# Editing a minibinder against a DUF1934 protein

The surface this binder covers is a stretch of β-strands and adjoining loops on a DUF1934 domain-containing protein from Caldicellulosiruptor, with greasy side chains lying among polar ones. The 78-residue minibinder meets it mainly through two helices and nearby loops.

Target sequence: MKKDVLIFVKGTQEYPINSLENSIEFFTEGTFYKKGESFYVTYKESELTGLEGTTTTFKIQPNHITLIRYGDVTSTLIFEPGKRHISTYITEEGVIMIGVYTKKMKVDLTENGGEVFVEYAIDLDSHMMSENDFLLKIKEAGVKN

Starting binder: MKYKLYLKFKEKLKGVSDEEEDEFAYSILQAIAKILGLDEPNDGFKLSAEEKDIKKVKAILKVLFLGQLFELFIEEIN

Predicted complex (target, then binder):
């Protein structure tokens, strides 16, 4: 059964020049449910991310996360600890592929919400771009009324 | 090629020379060019591109959230 939730989203990016760091955080409303062994979280992206109008869905398992975005740019990112996956971005200008290597993943979810943390590196054709993390905190929006 | 592209940091980095900033920004643009199959960039930290390639560069900057760090400059070659 889908639940209305409040989601805290925080992402950080660190670049290899003078330890340059960038971060974005926001609260949003979304939906959350469990189906089989997977949890699903869906929300609309904040304009702070530059992806306003995009719907983001996470399919979350203890050691595998798929992030799907539908909007002006449709994308699929795959996170699996200790592995590199090719993430795809489908744009009007063609398909863009980037490498995502997952360093650490912590999934602490129940049907009532919880936390997800992922630490990962991004590369373009094996050229290392940034070291990143994201944090999701998911809390029920309250009693149904 | 109809255009020259380059990236500049939106804000000056502490303890980093202008040339070091431009060299790093160029390395980002070079990586983008490589996945797009573009020719090697020219001297002066610029990438030669056509209008269709500019749209692809902009798309990559957007999906990687680099638009908050960099401004893309576009020079027409005439």
């Amino acid at each position: 059964m889908k639940k209305d939730v409040l989601i805290f989203v925080k992402g950080t990016q660190e670049y290899p020049i003078n330890s340059l760091e960038n971060s974005i955080e926001f609260f949003t409303e979304g939906t959350f449910y469990k189906k089989g062994e997977s949890f699903y979280v869906t929300y609309k992206e904040s304009e702070l991310t530059g992806l306003e109008g995009t719907t983001t869905t996470f399919k979350i398992q203890p050691n595998h996360i798929t992030l799907i975005r539908y909007g002006d740019v449709t994308s699929t990112l795959i996170f699996e600890p200790g592995k590199r996956h090719i993430s795809t971005y489908i744009t009007e200008e063609g398909v863009i592929m980037i490498g995502v290597y997952t360093k650490k993943m912590k999934v602490d979810l129940t049907e009532n919400g919880g936390e997800v943390f992922v630490e990962y590196a991004i590369d373009l054709d094996s050229h290392m771009m940034s070291e990143n993390d994201f944090l999701l905190k998911i809390k029920e929006a309250g009693v149904k009324n | 090629m109809k255009y020259k592209l380059y990236l500049k940091f939106k804000e000056k980095l502490k303890g980093v020379s202008d040339e070091e900033e431009d060299e790093f920004a160029y390395s980002i643009l070079q990586a983008i060019a490589k996945i797009l199959g573009l020719d090697e960039p020219n001297d002066g930290f610029k990438l030669s591109a056509e209008e269709k390639d500019i749209k692809k560069v902009k798309a990559i900057l957007k999906v990687l959230f680099l638009g908050q760090l960099f401004e893309l400059f576009i020079e027409e070659i005439n």

Every structure here, and every gain, loss or tie, is computed rather than measured. Each variant is built on the best design so far, the incumbent, and compared with it.

## 1. K34→N and V63→I

Binder K34, in helix 1, forms a salt bridge with target D125, while V63, in helix 2, rests on target V73 and Y89. Predicted affinity stays about level, and the incumbent remains. N34 finds no steady partner, and I63 trades target V73 for I98. Either the salt bridge matters little or the edits offset each other.

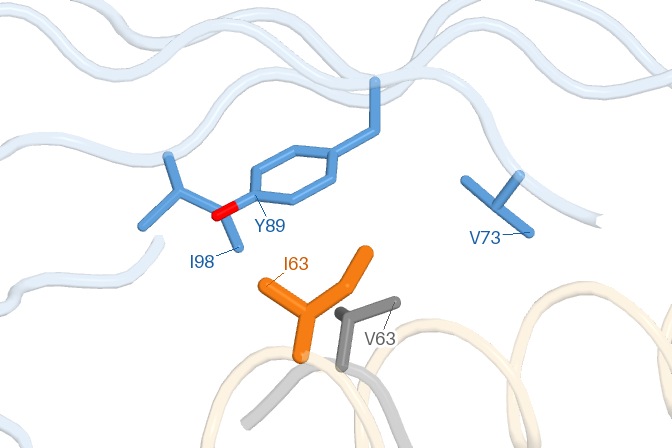
V63→I beside target V73, Y89 and I98, with the old side chain gray, the new one orange and target residues blue. Here and below, any dashes link polar atoms that lie close in one sampled model; a bond that most other predictions lack is treated as absent in the text.

## 2. I32→E and K62→I

Binder I32, in helix 1, grazes target L124, and K62, in helix 2, brushes target G50, L51 and D72. Computed affinity falls sharply, and both edits are dropped. No reliable pose emerges. Glutamate may disrupt hydrophobic packing around position 32, but the pair cannot be separated.

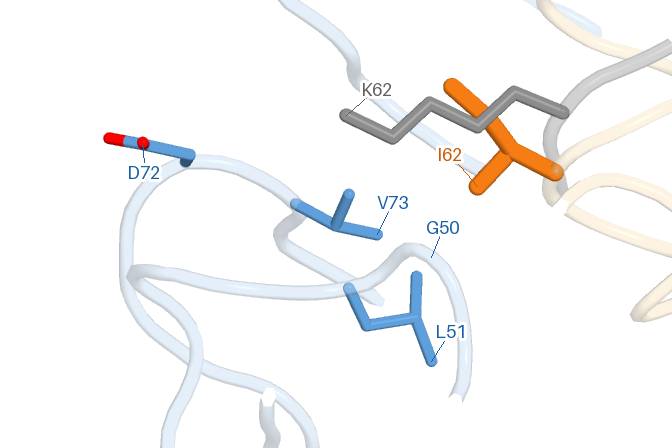
K62→I with target G50, L51, D72 and V73.

## 3. V16→Y

The binder's loop residue V16 lies against target N18. The variant is predicted to bind worse and is discarded. Its placement is too uncertain to read contacts from, though the loop may lack room for an aromatic ring.

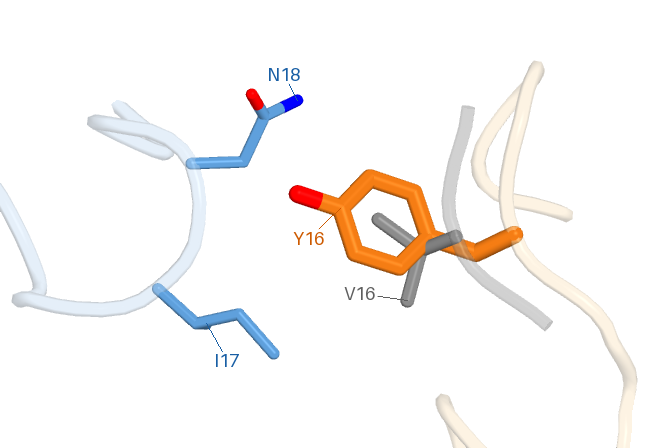
V16→Y with target I17 and N18.

## 4. F24→Y and K56→M

Binder F24, in helix 1, covers target Y15, P16 and I17, while K56, in helix 2, hardly reaches target E93. Once these edits are introduced, the modelled interaction strengthens, giving a new incumbent. Y24 keeps target P16 and I17, and M56 settles against target E93, G94 and I96. Methionine's flexible, uncharged chain plausibly suits that patch, although either edit could be responsible.

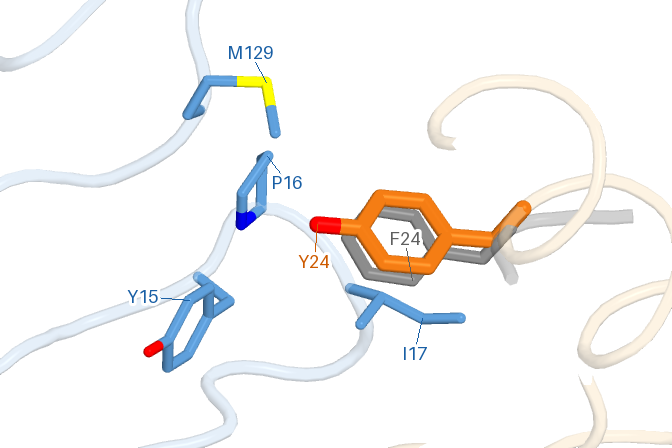
F24→Y with target Y15, P16, I17 and M129.

## 5. V63→M and F65→L

Binder V63 sits on target V73, Y89 and I96, and the loop residue F65 on target T49 and L51. In this variant the predicted interaction weakens, so neither edit stays. M63 touches target Y89 and I98, and L65 retains only L51. Methionine may fit less neatly than compact valine.

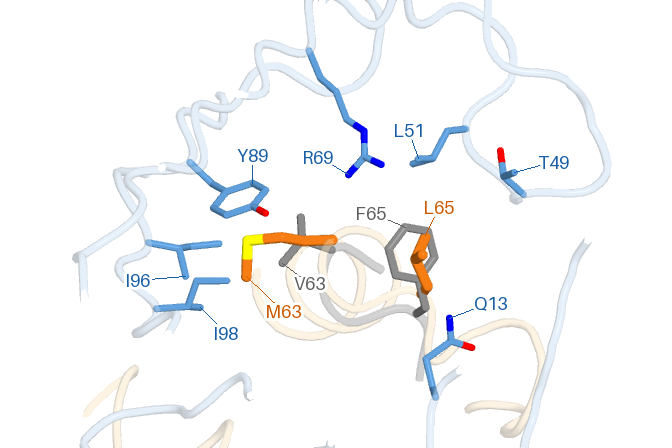
F65→L and V63→M with target T49, L51, Y89, I96 and I98.

## 6. K62→A and F65→R

Binder K62 skims target G50, and F65 leans on target T49 and L51. Affinity is predicted to hold, leaving the incumbent in place. A62 has no lasting contact, and R65 only grazes its neighbors, including target Q13 and Y15. The phenyl ring's packing appears dispensable.

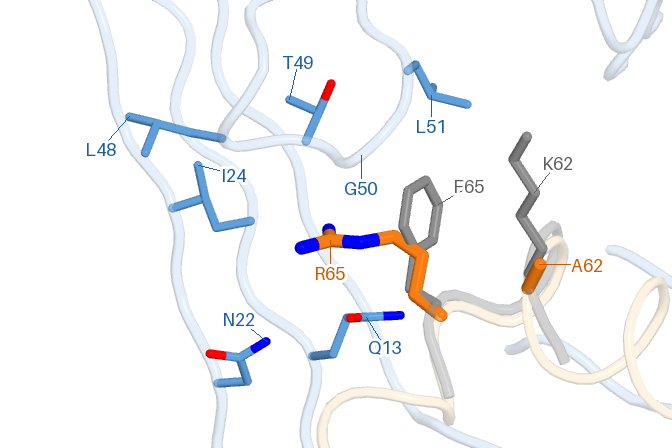
F65→R and K62→A with target Q13, T49, G50 and L51.

## 7. E20→M and L69→W

Binder E20, in helix 1, just reaches target I17, and the loop residue L69 contacts target Y15 and L20. Computed affinity worsens, and the variant is set aside. M20 remains peripheral, while W69 lies along target L20, E21 and N22, losing Y15. The indole may be too large for leucine's niche.

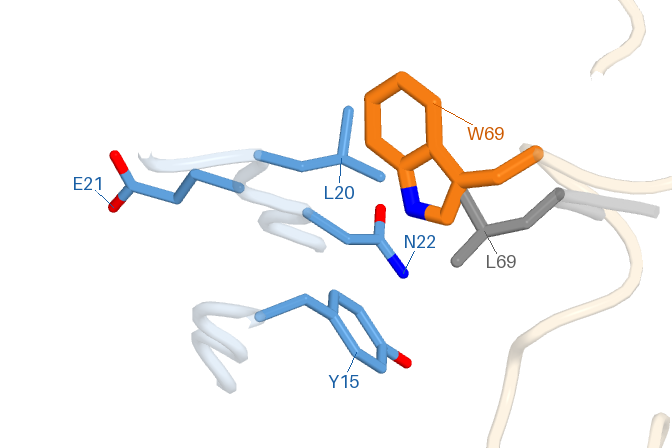
L69→W with target Y15, L20, E21 and N22.

## 8. L13→V and I28→F

The binder's loop residue L13 rests on target I17 and L20, and I28, in helix 1, on target M129. The variant is expected to bind about equally well and is not adopted. V13 withdraws to glancing contact, while F28 adds target Y15, so a loss and a gain may cancel.

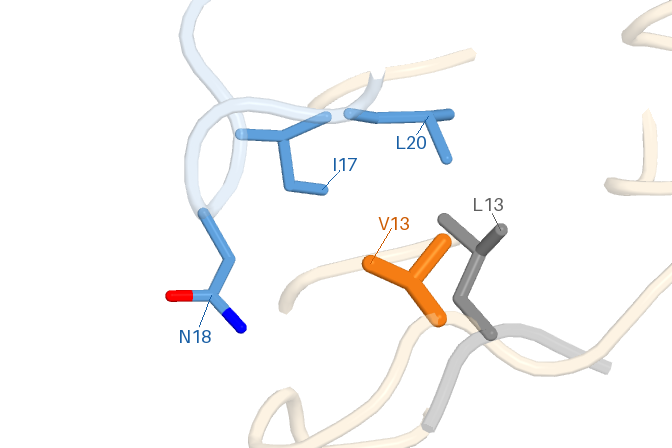
L13→V with target I17, N18 and L20.

## 9. A31→V and L69→I

Binder A31, in helix 1, meets target H127, and L69 meets target Y15 and L20. With both edits in place, the predicted interaction strengthens, and this variant becomes the incumbent. V31 adds target L124, I69 adds target N22, and binder Q68 regains a hydrogen bond to the backbone of target L48. Modest branched side chains seem to fill these spaces better, though their separate shares are unknown.

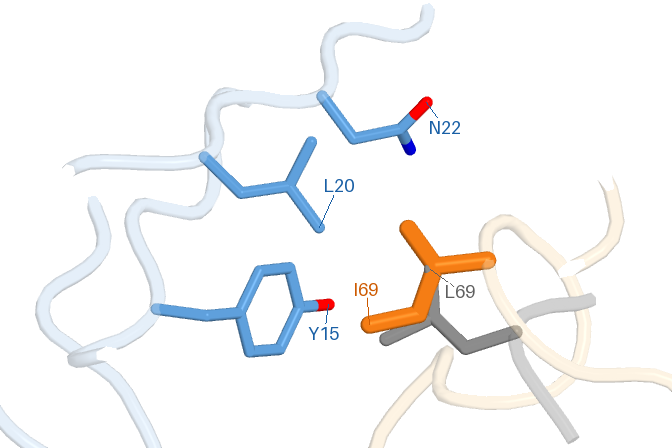
L69→I with target Y15, L20 and N22.

## 10. F65→K

Binder F65 still lies on target T49 and L51. The modelled interaction is preserved, and the incumbent stands. K65 forms a backbone hydrogen bond with target Y15 but brings its positive charge near target R69. Binder Q68 also shifts its hydrogen bond from target L48 to N22. These exchanges apparently balance.

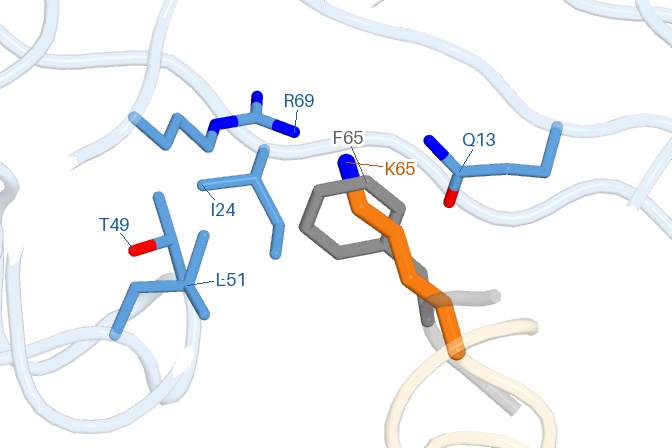
F65→K with target Q13, T49, L51 and R69.

## 11. A59→P and Q68→W

Binder A59, in helix 2, brushes target T91 and I96. The loop residue Q68 touches target I24 and hydrogen-bonds to the L48 backbone. Predicted affinity diminishes, and neither edit is kept. P59 presses on target T91, and W68 covers target N22 and I24 without the hydrogen bond. That loss could be the cost, as could proline straining the helix.

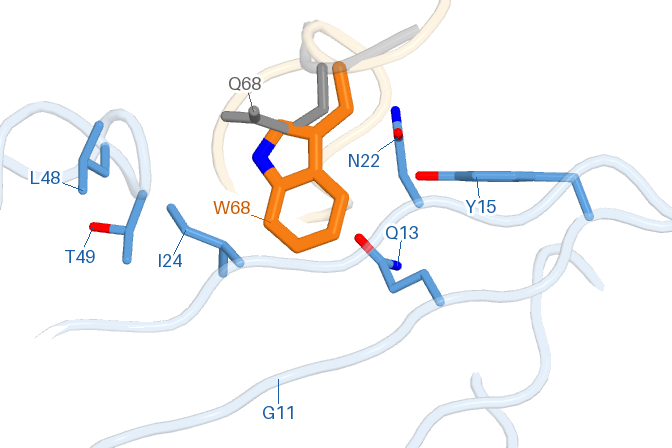
Q68→W with target N22, I24 and L48.

## 12. I35→N

Binder I35, in helix 1, lies against target L124 and D125. Computed affinity improves, making this the incumbent. N35 keeps both contacts and adds a hydrogen bond to target D125, while binder K34 loses its salt bridge there. This lone edit suggests that an amide suits the neighboring carboxylate better than a hydrocarbon does.

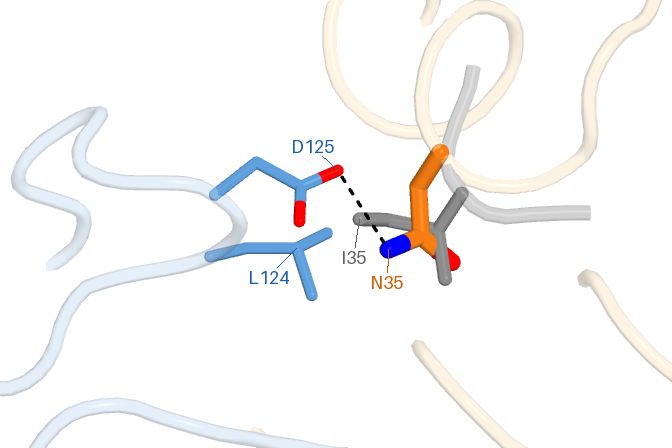
I35→N with target L124 and D125.

## 13. K62→D

Binder K62 has only a glancing contact with target G50. The variant is predicted to bind about as well, so lysine stays. D62 makes no persistent contact. Tolerance of reversed charge suggests that this position lies outside the working interface.

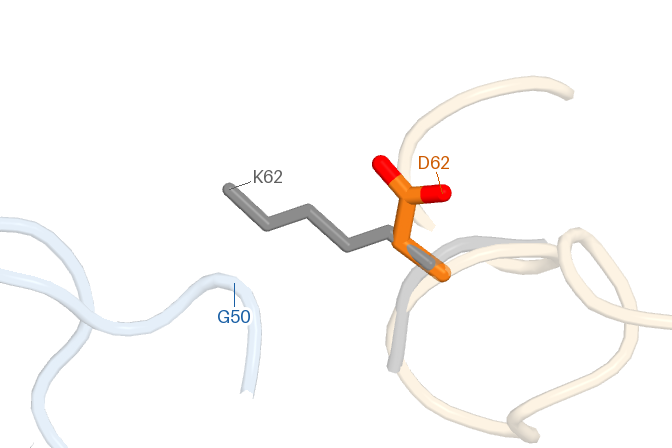
K62→D with target G50.

## 14. V63→R and F65→Y

Binder V63 rests on target Y89 and I96, and F65 now makes a backbone hydrogen bond with target Y15. Once the edits are made, the modelled interaction weakens, and the incumbent survives. R63 adds target V73, while Y65 keeps the bond and adds target Q13. The extra contacts do not explain the decline, but placing a charge in a hydrophobic patch might.

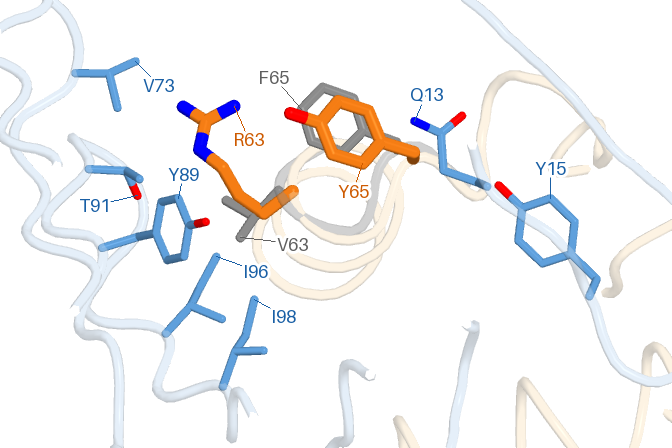
V63→R and F65→Y with target Q13, Y15, V73, Y89 and I96.

## 15. L13→V and F65→K

Binder L13 contacts target I17 and L20, and F65 hydrogen-bonds through the backbone to target Y15. Here the predicted interaction is strengthened, and both edits are carried forward. V13 touches only lightly, while K65 keeps the bond and adds target Q13. Elsewhere, binder V31 gains target M129 and binder L64 gains target L124. Both edits appeared in earlier ties, so the benefit may depend on their pairing or on the changed background.

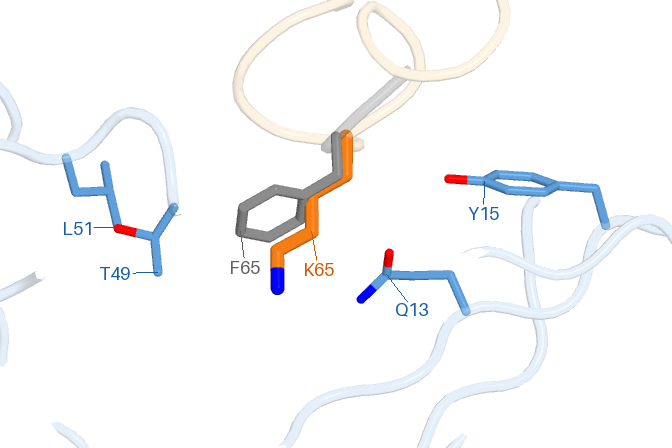
F65→K with target Q13, Y15, T49 and L51.

## 16. E20→D and I28→L

In helix 1, binder E20 grazes target I17 and I28 grazes target M129. Expected affinity drops, and the edits are left behind. D20 stays marginal, and L28 sits more firmly on target M129, so contacts offer no explanation. Aspartate's poorer helix propensity is one possibility.

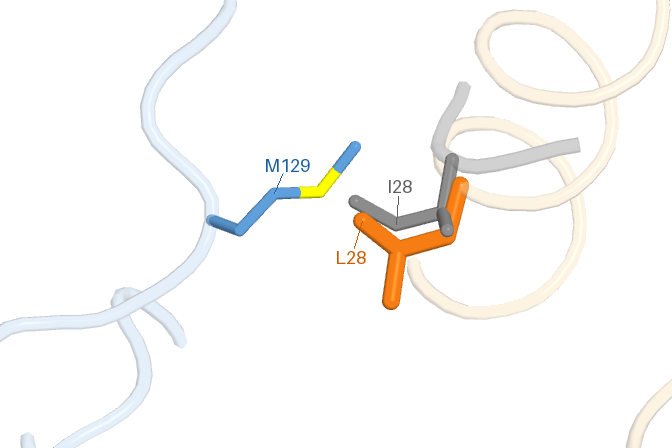
I28→L with target M129.

## 17. V31→A and N35→V

Binder V31 touches target L124, H127 and M129, while N35 touches target L124 and hydrogen-bonds to D125. Computed affinity worsens, so the incumbent holds. A31 retains only target H127, and V35 only target L124. Lost packing and the missing hydrogen bond probably both contribute.

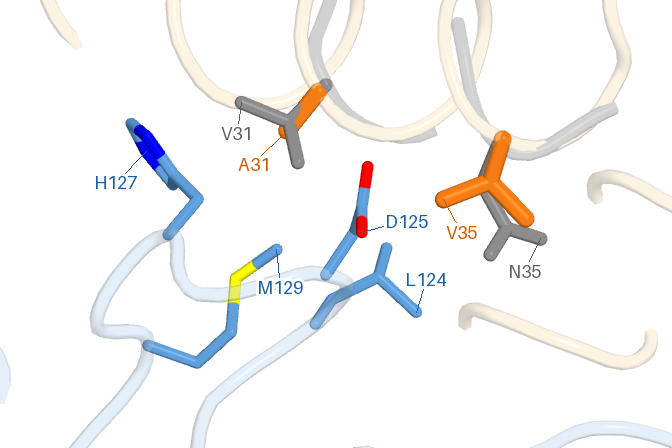
V31→A and N35→V with target L124, D125, H127 and M129.

## 18. V16→A and Q68→K

Binder V16 contacts target I17 and N18, and Q68 hydrogen-bonds to target N22. The variant is predicted to bind about equally and is not retained. A16 keeps target I17, binder G15 gains a backbone hydrogen bond to target N18, and K68 bonds to the backbone of target L48. The replacement bonds may cover the losses.

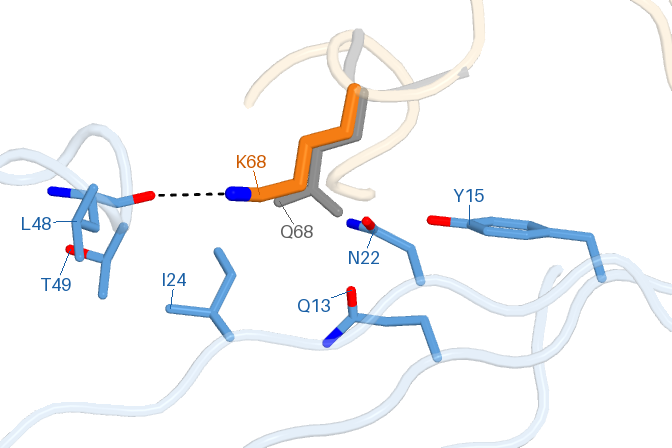
Q68→K with target N22, I24 and L48.

## What this target wants from a binder

The best design is variant 15, carrying L13→V, F24→Y, A31→V, I35→N, K56→M, F65→K and L69→I. Its modelled interface is confident, and it is predicted to bind far better than the start.

Final binder: MKYKLYLKFKEKVKGVSDEEEDEYAYSILQVIAKNLGLDEPNDGFKLSAEEKDIKMVKAILKVLKLGQIFELFIEEIN

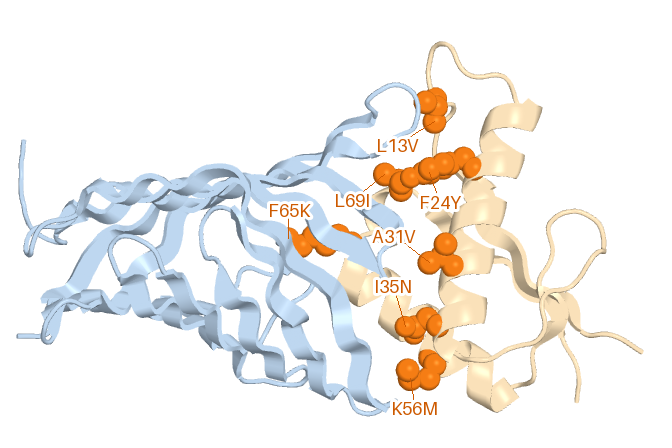
The whole final complex, target pale blue and binder pale orange, with side chains that differ from the start as orange spheres.

The predictions favor hydrophobic side chains of moderate size at the center: binder V31 and L64 against target L124 and M129, and binder I60 and V63 on the target's Y89 and I96 patch, with binder M56 nearby at target E93. Binder F9, V16, Y24, L66 and I69 cover the target's stretch from Y15 to L20, with the aromatic Y24 on target P16 and I17.

Around this packing, the predictions favor hydrogen bonds. The clearest case is asparagine at binder position 35, facing target D125. Binder K14 and K65 make backbone bonds with target N18 and Y15, and position 68 appears to suit a polar donor. Position 62 tolerates alanine or either charge.

The models disfavor tyrosine at binder position 16. With less certainty, because these edits came in pairs, they also argue against tryptophan at 68 or 69, long side chains at 63, proline at 59 and glutamate at 32.